# Side-chain changes in a nanobody designed against a cyanobacterial TPR repeat-containing protein

The starting design was a 114-residue nanobody (VHH) modelled against helices and adjoining loops of a TPR repeat-containing protein from Cyanophyceae.

Target: MKYQTISEMENLIAAFNNCTLPRCKWHHVAHLTVALWYLSQYKEQEAISRLRQGIQQYNAAMGIKTTKDGGYHETMTLFWIQIVHHYLLAAVARNSLLEFANGLIQTYGDKNLPLKYYSRDLLMSWEARSNWIEPDLKPLDI

Starting design: QVQLVETGGGLVQPGGSLRLSCTASGFTKDINVGTWYRQAPGKQRELVAVIMSDGGRTNYTDSVRGRFTISRDNTKNMVYLQMNSLKPEDTAVYYCNVNLIDSWGQGTQVTVSS

The two are predicted to dock like this:
């Protein structure tokens, strides 16, 4: 997927923030886009706090409950925030938020990246869903 | 509306120094991401330097590493680019940005010439 205009991104971000984004559009690319925006606007710890709260508010509005098999996932959330934060700091030839987002999607569009670092059993555990857990397969050296 | 104003450009001899300043008029948030870009004639605009508010972390394109220093002043909502050991290939219009907003200033011309 690739954004053609900054307005597409802004509309998605606004719809997430006001909890009107359809659930079917809250896909991996949308997660990356919203994370990039928050990390561009706020220091990492504040961005994490706002994203944690925003995702939980969005899930509540959509009727998505946190269970063993779905809903909010703390380890996955913080994993992807670290990836996006690293991407943002890297001095790549990007001229705009739109180009940053499209480059991020091109580089990290595979939602299964965490499985290179975590066993499936650990990632699916209640502990990983409720708290940050360090990877068990490969350290995240970023 | 946020307006980005770049100042500090000029004509300088090779080996010289310039300090660029970026003012974000009408910007009410803290600057979290500060960036400098440049565009030489006939080339695409390229990222030169980035500074993150988290711990003052910075990064640079390879061609300027060790010669340029990006910095910011949160109390004045300013981003700076100190350019030392300037070379003719640094000749360009320099643009700043804050928090990756979709707005651009006029830029400031830097010309390095004998």
């Amino acid at each position: 997927m690739k954004y053609q205009t900054i307005s597409e991104m802004e509309n998605l971000i606004a719809a997430f923030n006001n909890c009107t984004l359809p659930r079917c559009k809250w896909h991996h690319v949308a997660h990356l886009t919203v994370a990039l925006w928050y990390l561009s606007q706020y220091k990492e710890q504040e961005a994490i706090s706002r994203l944690r709260q925003g995702i939980q508010q969005y899930n509540a509005a959509m009727g998505i409950k946190t269970t063993k098999d779905g809903g909010y996932h703390e380890t996955m959330t913080l994993f992807w925030i670290q990836i996006v934060h690293h991407y943002l700091l890297a001095a790549v030839a990007r001229n705009s938020l739109l180009e940053f987002a499209n480059g991020l999607i091109q580089t990290y569009g595979d939602k299964n990246l965490p499985l290179k670092y975590y066993s499936r059993d650990l990632l699916m555990s209640w502990e990983a869903r409720s708290n940050w857990i360090e990877p068990d397969l490969k350290p995240l050296d970023i | 509306q946020v307006q980005l104003v770049e100042t500090g450009g000029g004509l300088v001899q090779p080996g010289g120094s310039l300090r660029l300043s970026c003012t974000a008029s009408g910007f009410t948030k803290d600057i979290n991401v500060g960036t400098w870009y440049r565009q030489a004639p006939g080339k695409q605009r390229e990222l030169v330097a980035v500074i993150m508010s988290d711990g003052g972390r910075t990064n640079y394109t390879d061609s300027v590493r060790g010669r340029f220093t990006i910095s910011r002043d949160n109390t004045k909502n300013m981003v700076y680019l100190q350019m030392n050991s300037l070379k003719p290939e640094d000749t360009a219009v320099y643009y700043c940005n804050v928090n990756l907003i979709d707005s651009w200033g006029q830029g400031t011309q830097v010309t390095v010439s004998s």

Numbering is sequential along each chain, not by an antibody scheme. The binder's CDR1 and CDR3 met target L39 to K43, with CDR3 also reaching L97 and F100. CDR2 spanned target K43, E44, H85, L88 and L89, while the framework touched V92 and N95. All structures and binding effects were computed, and none was tested experimentally.

## Round 1: R57K

Binder R57, in CDR2, rested on target L89. Following R57K, the binder was predicted to bind about as tightly as the starting design. Lysine kept that contact, suggesting that either aliphatic stem served. The change was not kept.

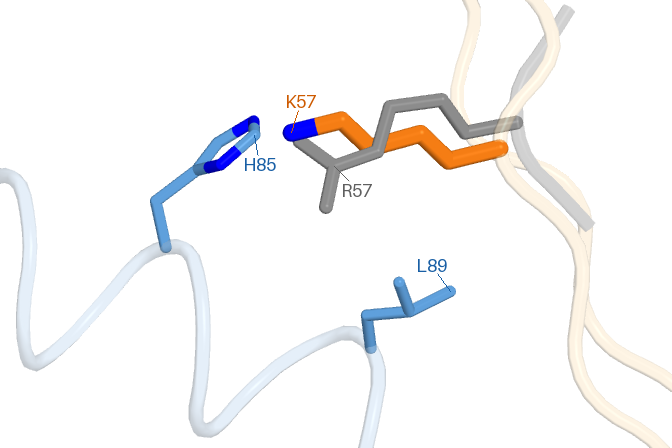
R57K near target H85 and L89, with the old side chain gray, the new one orange and target residues blue. Dashes in these pictures mark polar contacts in a single prediction; the discussion ignores those that don't recur across predictions.

## Round 2: T58I

Binder T58 only grazed target L89. With T58I, the binder was expected to bind less tightly, and threonine stayed. Isoleucine was equally peripheral. Binder R57 gained a salt bridge to target E44 and contact with H85, while binder D54 lost target K43. These shifts did not clearly explain the decline.

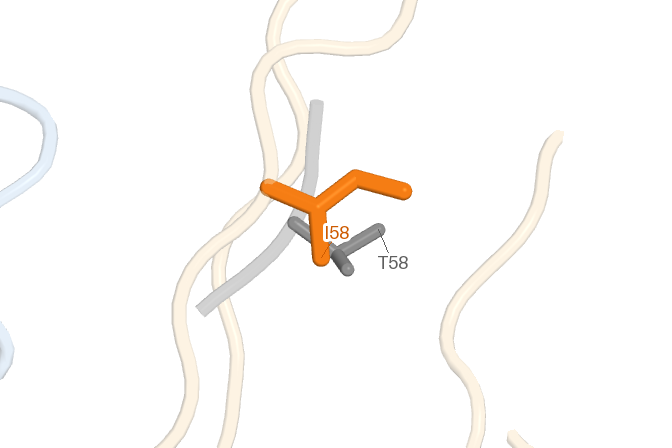
T58I, with no target residue close enough to be drawn.

## Round 3: K29R/D30V/N99S/D102E

Binder K29 and the N99 backbone hydrogen-bonded to target Q41, and N99 also touched S40. Binder D30 and D102 skimmed target Q41 and I6, respectively. Predicted binding by the variant trailed far behind that of the starting design, and it was discarded. It could not be placed reliably on the target. Disruption around Q41 was plausible, but no change was isolated.

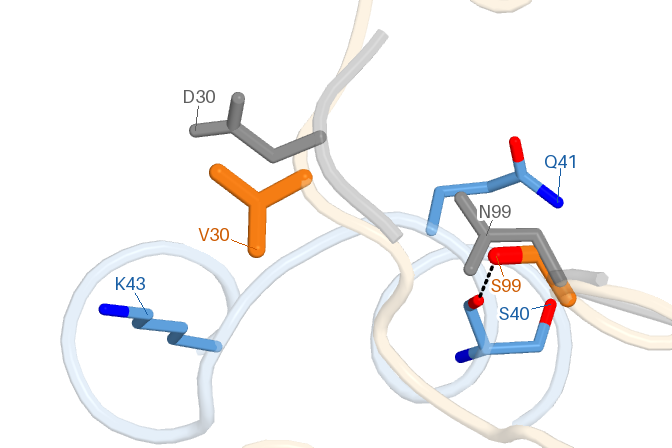
N99S and D30V with target S40, Q41 and K43.

## Round 4: N32V/D54Y/R57L/L100F

Binder N32 hydrogen-bonded to the target backbone at L39, Y42 and K43, and binder D54 to target H85 and the E44 backbone. Binder R57 touched target L89, and binder L100 lay against target S40, L97 and F100. Relative to the best design so far, these changes weakened the predicted association and were dropped.

The new residues at 57 and 100 kept their partners, and Y54 bonded to the target's L39 backbone instead. Valine lost the hydrogen bonds at position 32, which may have contributed.

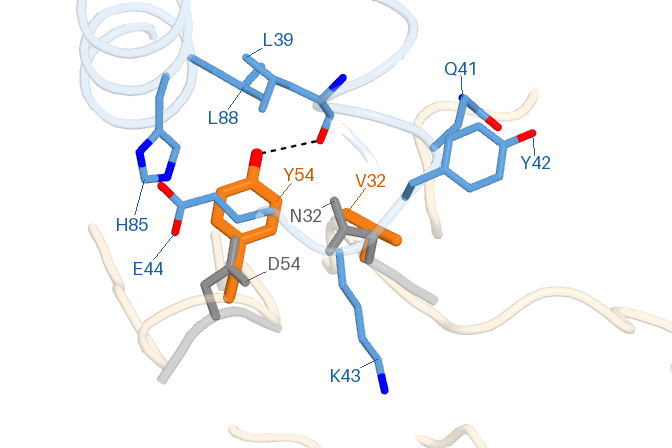
D54Y and N32V with target residues including L39, Y42, K43, E44 and H85.

## Round 5: D54S

Binder D54 bonded to target H85 and the E44 backbone, but sat near E44's like charge. Following D54S, modelled affinity was about unchanged, so aspartate remained. Serine retained only the backbone bond. Relief of repulsion may have offset the lost contacts.

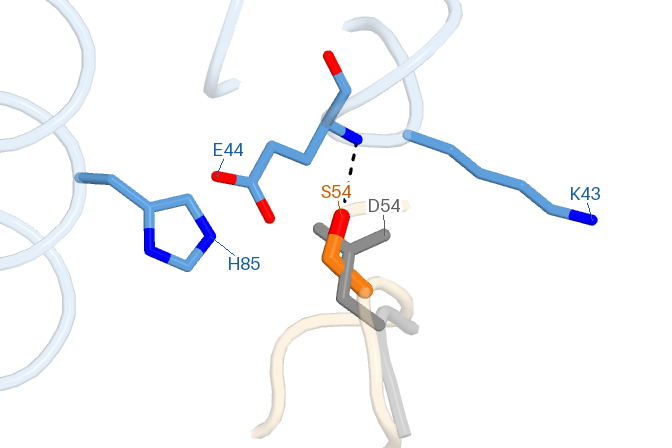
D54S with target K43, E44 and H85.

## Round 6: N99L

Binder N99 lay against target S40 and Q41, bonding to the latter through its own backbone. With N99L, the binder was expected to bind far less tightly, and the change was rejected. No dependable binding arrangement emerged. A bulkier, nonpolar side chain probably suited this polar patch poorly.

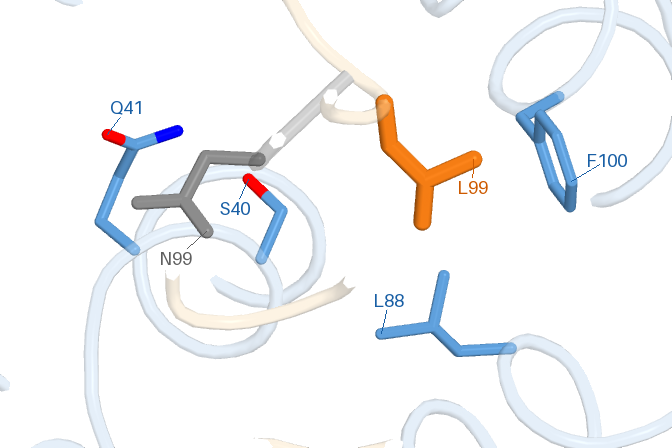
N99L laid onto the earlier design's pose, with target S40, Q41, L88 and F100.

## Round 7: N32S

Binder N32 bonded to the backbone of target L39, Y42 and K43. Computed binding by the N32S variant surpassed that of the starting design, making it the best design so far. Serine kept the bonds to L39 and Y42, and binder D30 gained a salt bridge to target K43. The smaller polar side chain may have let CDR1 settle more favorably.

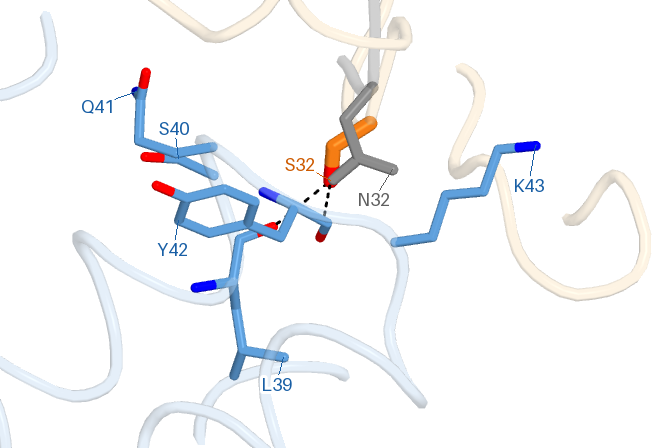
N32S with target L39 through K43.

## Round 8: S32Q/V33M/G56D/R57K

Binder S32 bonded to the target's L39 and Y42 backbone, and V33 touched target S40. Binder G56 had no stable partner, while R57 now engaged target H85 as well as L89. Relative to the best design so far, the changes strengthened the predicted association, and all were carried forward.

Q32 restored the bond to the target's K43 backbone, and M33 reached target L88 and F100. D56 remained free, K57 kept only L89, and the D30 salt bridge disappeared. Longer side chains at 32 and 33 plausibly improved polar and hydrophobic fit, although neither was tested alone.

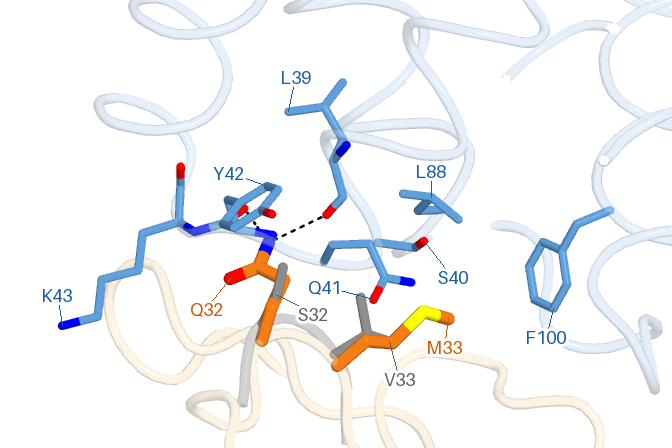
S32Q and V33M with target L39 through K43, L88 and F100.

## Round 9: D54W/L100A

Binder D54 contacted target K43, E44 and H85, and binder L100 covered target S40, L97 and F100. Following D54W/L100A, the binder was predicted to bind much less tightly, and neither change was kept. Its position on the target became uncertain. Tryptophan may have crowded a polar site, or alanine may have left hydrophobic surface uncovered.

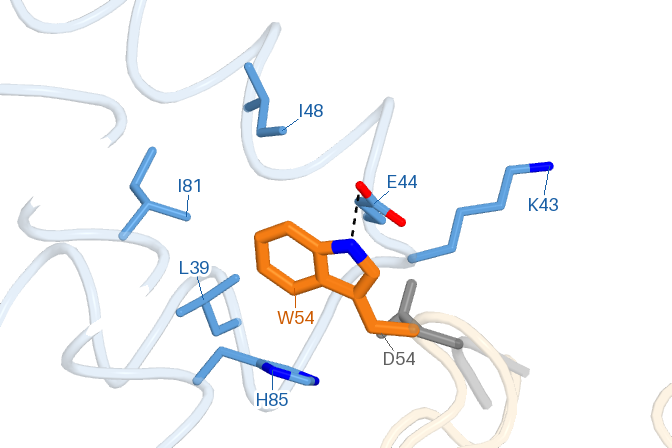
D54W with target residues including K43, E44 and H85.

## Round 10: K29L

Binder K29 hydrogen-bonded to target Q41 and leaned on Y42. With K29L, weaker binding was expected, so lysine stayed. Leucine merely brushed Q41, and binder L47 lost target V92. The site appeared to reward a long side chain with a polar tip.

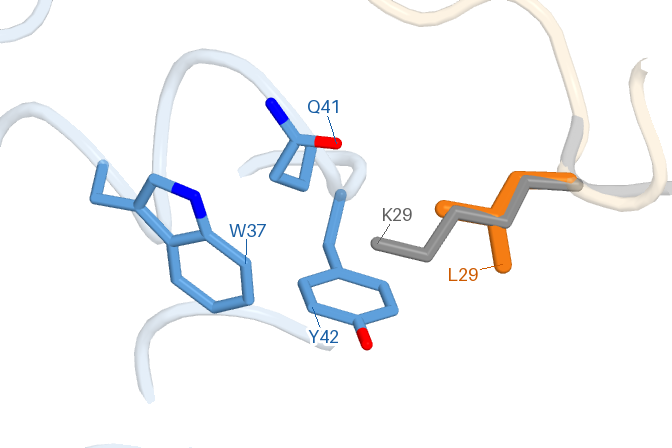
K29L with target W37, Q41 and Y42.

## Round 11: S53T

Binder S53 sat against target K43. Modelled binding by the S53T variant trailed that of the best design so far, and serine was retained. Threonine scarcely reached K43, and binder L47 and D54 lost close contact with target V92 and H85, respectively. The added methyl group may have displaced CDR2.

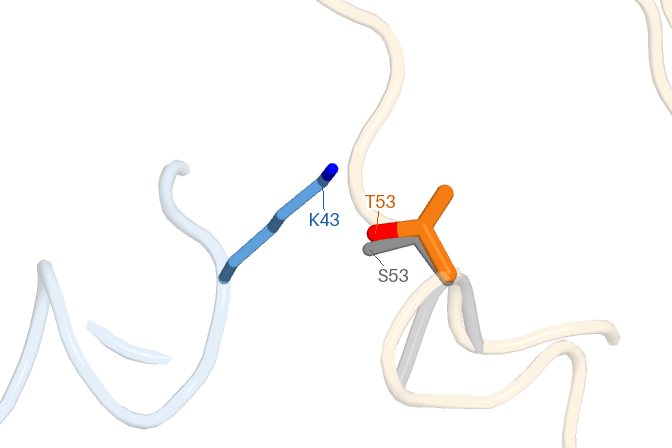
S53T with target K43.

## Round 12: S53H/D54Y/N59R/L100A

Binder S53 and D54 met target K43, with D54 also engaging E44 and H85. Binder N59 bonded to the target's L89 backbone and touched V92, while L100 covered target S40, L97 and F100. Relative to the best design so far, this set greatly weakened the computed association and was discarded.

No reliable placement was obtained. Both variants containing L100A fared very poorly, hinting that the leucine mattered, but both also put an aromatic residue at 54.

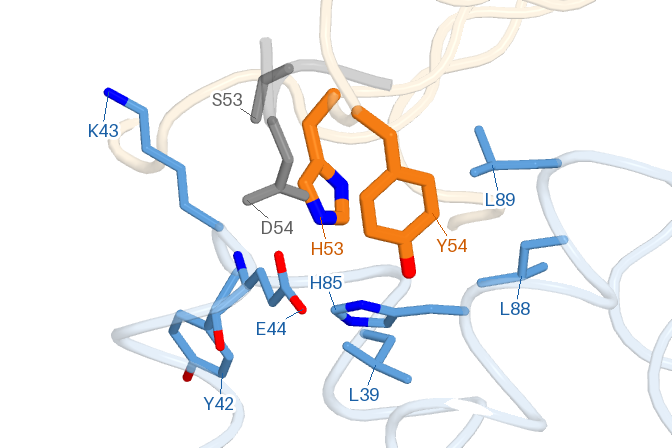
D54Y and S53H with target residues including K43, E44, H85 and L89.

## Round 13: V50L/G55E

Binder V50 touched target L89, and binder G55 made no lasting contact. Following V50L/G55E, the binder was predicted to bind more tightly, and both changes were carried forward. L50 reached target V92 as well as L89, and the binder's L47 backbone gained a hydrogen bond to target N95. E55 found no stable partner. This round alone could not apportion the gain.

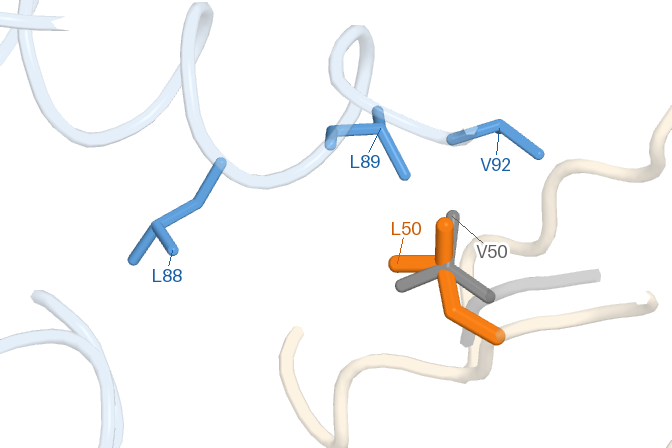
V50L with target L88, L89 and V92.

## Round 14: K29G/Q32N/M33L/L50V

Binder K29 engaged target Q41 and Y42, and Q32 bonded to the nearby target backbone. Binder M33 touched target L88 and F100, and binder L50 touched L89 and V92. With these changes, the binder was expected to bind far less tightly, and none was kept.

N32 preserved the backbone bonds, but G29 lost its contacts, L33 only grazed target S40 and L88, and V50 no longer reached V92. Shortening several side chains together probably thinned the interface.

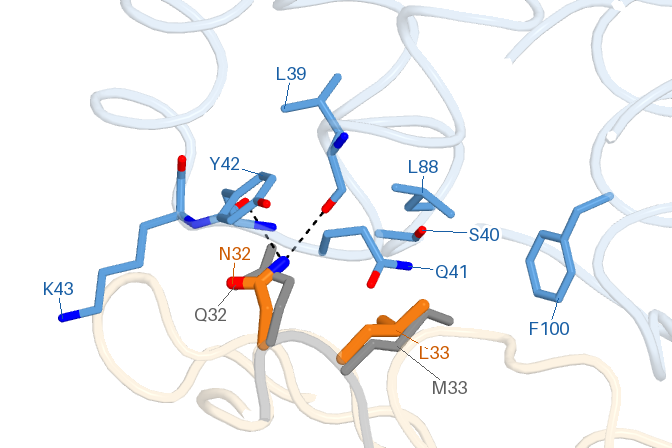
Q32N and M33L with target L39 through K43, L88 and F100.

## Round 15: L50V

Binder L50 lay against target L89 and V92. Predicted binding by the L50V variant resembled that of the best design so far, so leucine remained. Valine kept only L89, suggesting that the V92 contact added little and that the CDR1 changes drove the loss in round 14. It also pointed to G55E as a contributor in round 13, which direct contacts did not explain.

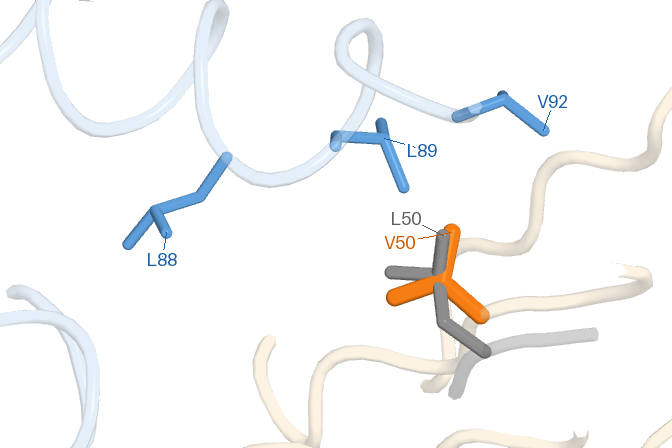
L50V with target L88, L89 and V92.

## N32Q/V33M/V50L/G55E/G56D/R57K and the target's preferences

The best design overall came from round 13. It had a confidently modelled interface and was predicted to bind far more tightly than the starting design.

Final design: QVQLVETGGGLVQPGGSLRLSCTASGFTKDIQMGTWYRQAPGKQRELVALIMSDEDKTNYTDSVRGRFTISRDNTKNMVYLQMNSLKPEDTAVYYCNVNLIDSWGQGTQVTVSS

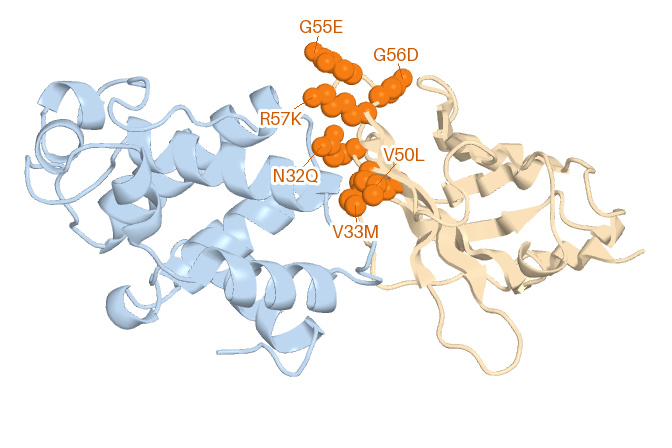
The whole final complex, with the target pale blue, the binder pale orange and side chains that differ from the start as orange spheres.

Along target L39 to E44, the predictions favored polar binder side chains: lysine at 29 and asparagine at 99 beside Q41, a residue such as glutamine at 32 to hydrogen-bond with the backbone, serine at 53, and aspartate or serine at 54. Over target L88, L97 and F100, they favored methionine at binder position 33 and leucine at 100, although that evidence came from combined changes.

Target L89 was more tolerant, accepting valine or leucine at binder position 50 and arginine or lysine at 57. Glutamate at 55 may have helped indirectly. Binder Y37, R45, L47, M52 and N59 completed the interface but were never varied alone.

The predictions argued against leucine at binder positions 29 or 99, threonine at 53 and isoleucine at 58. Less directly, they disfavored valine at 32, aromatic residues at 54, alanine at 100 and shortening the CDR1 contact residues together.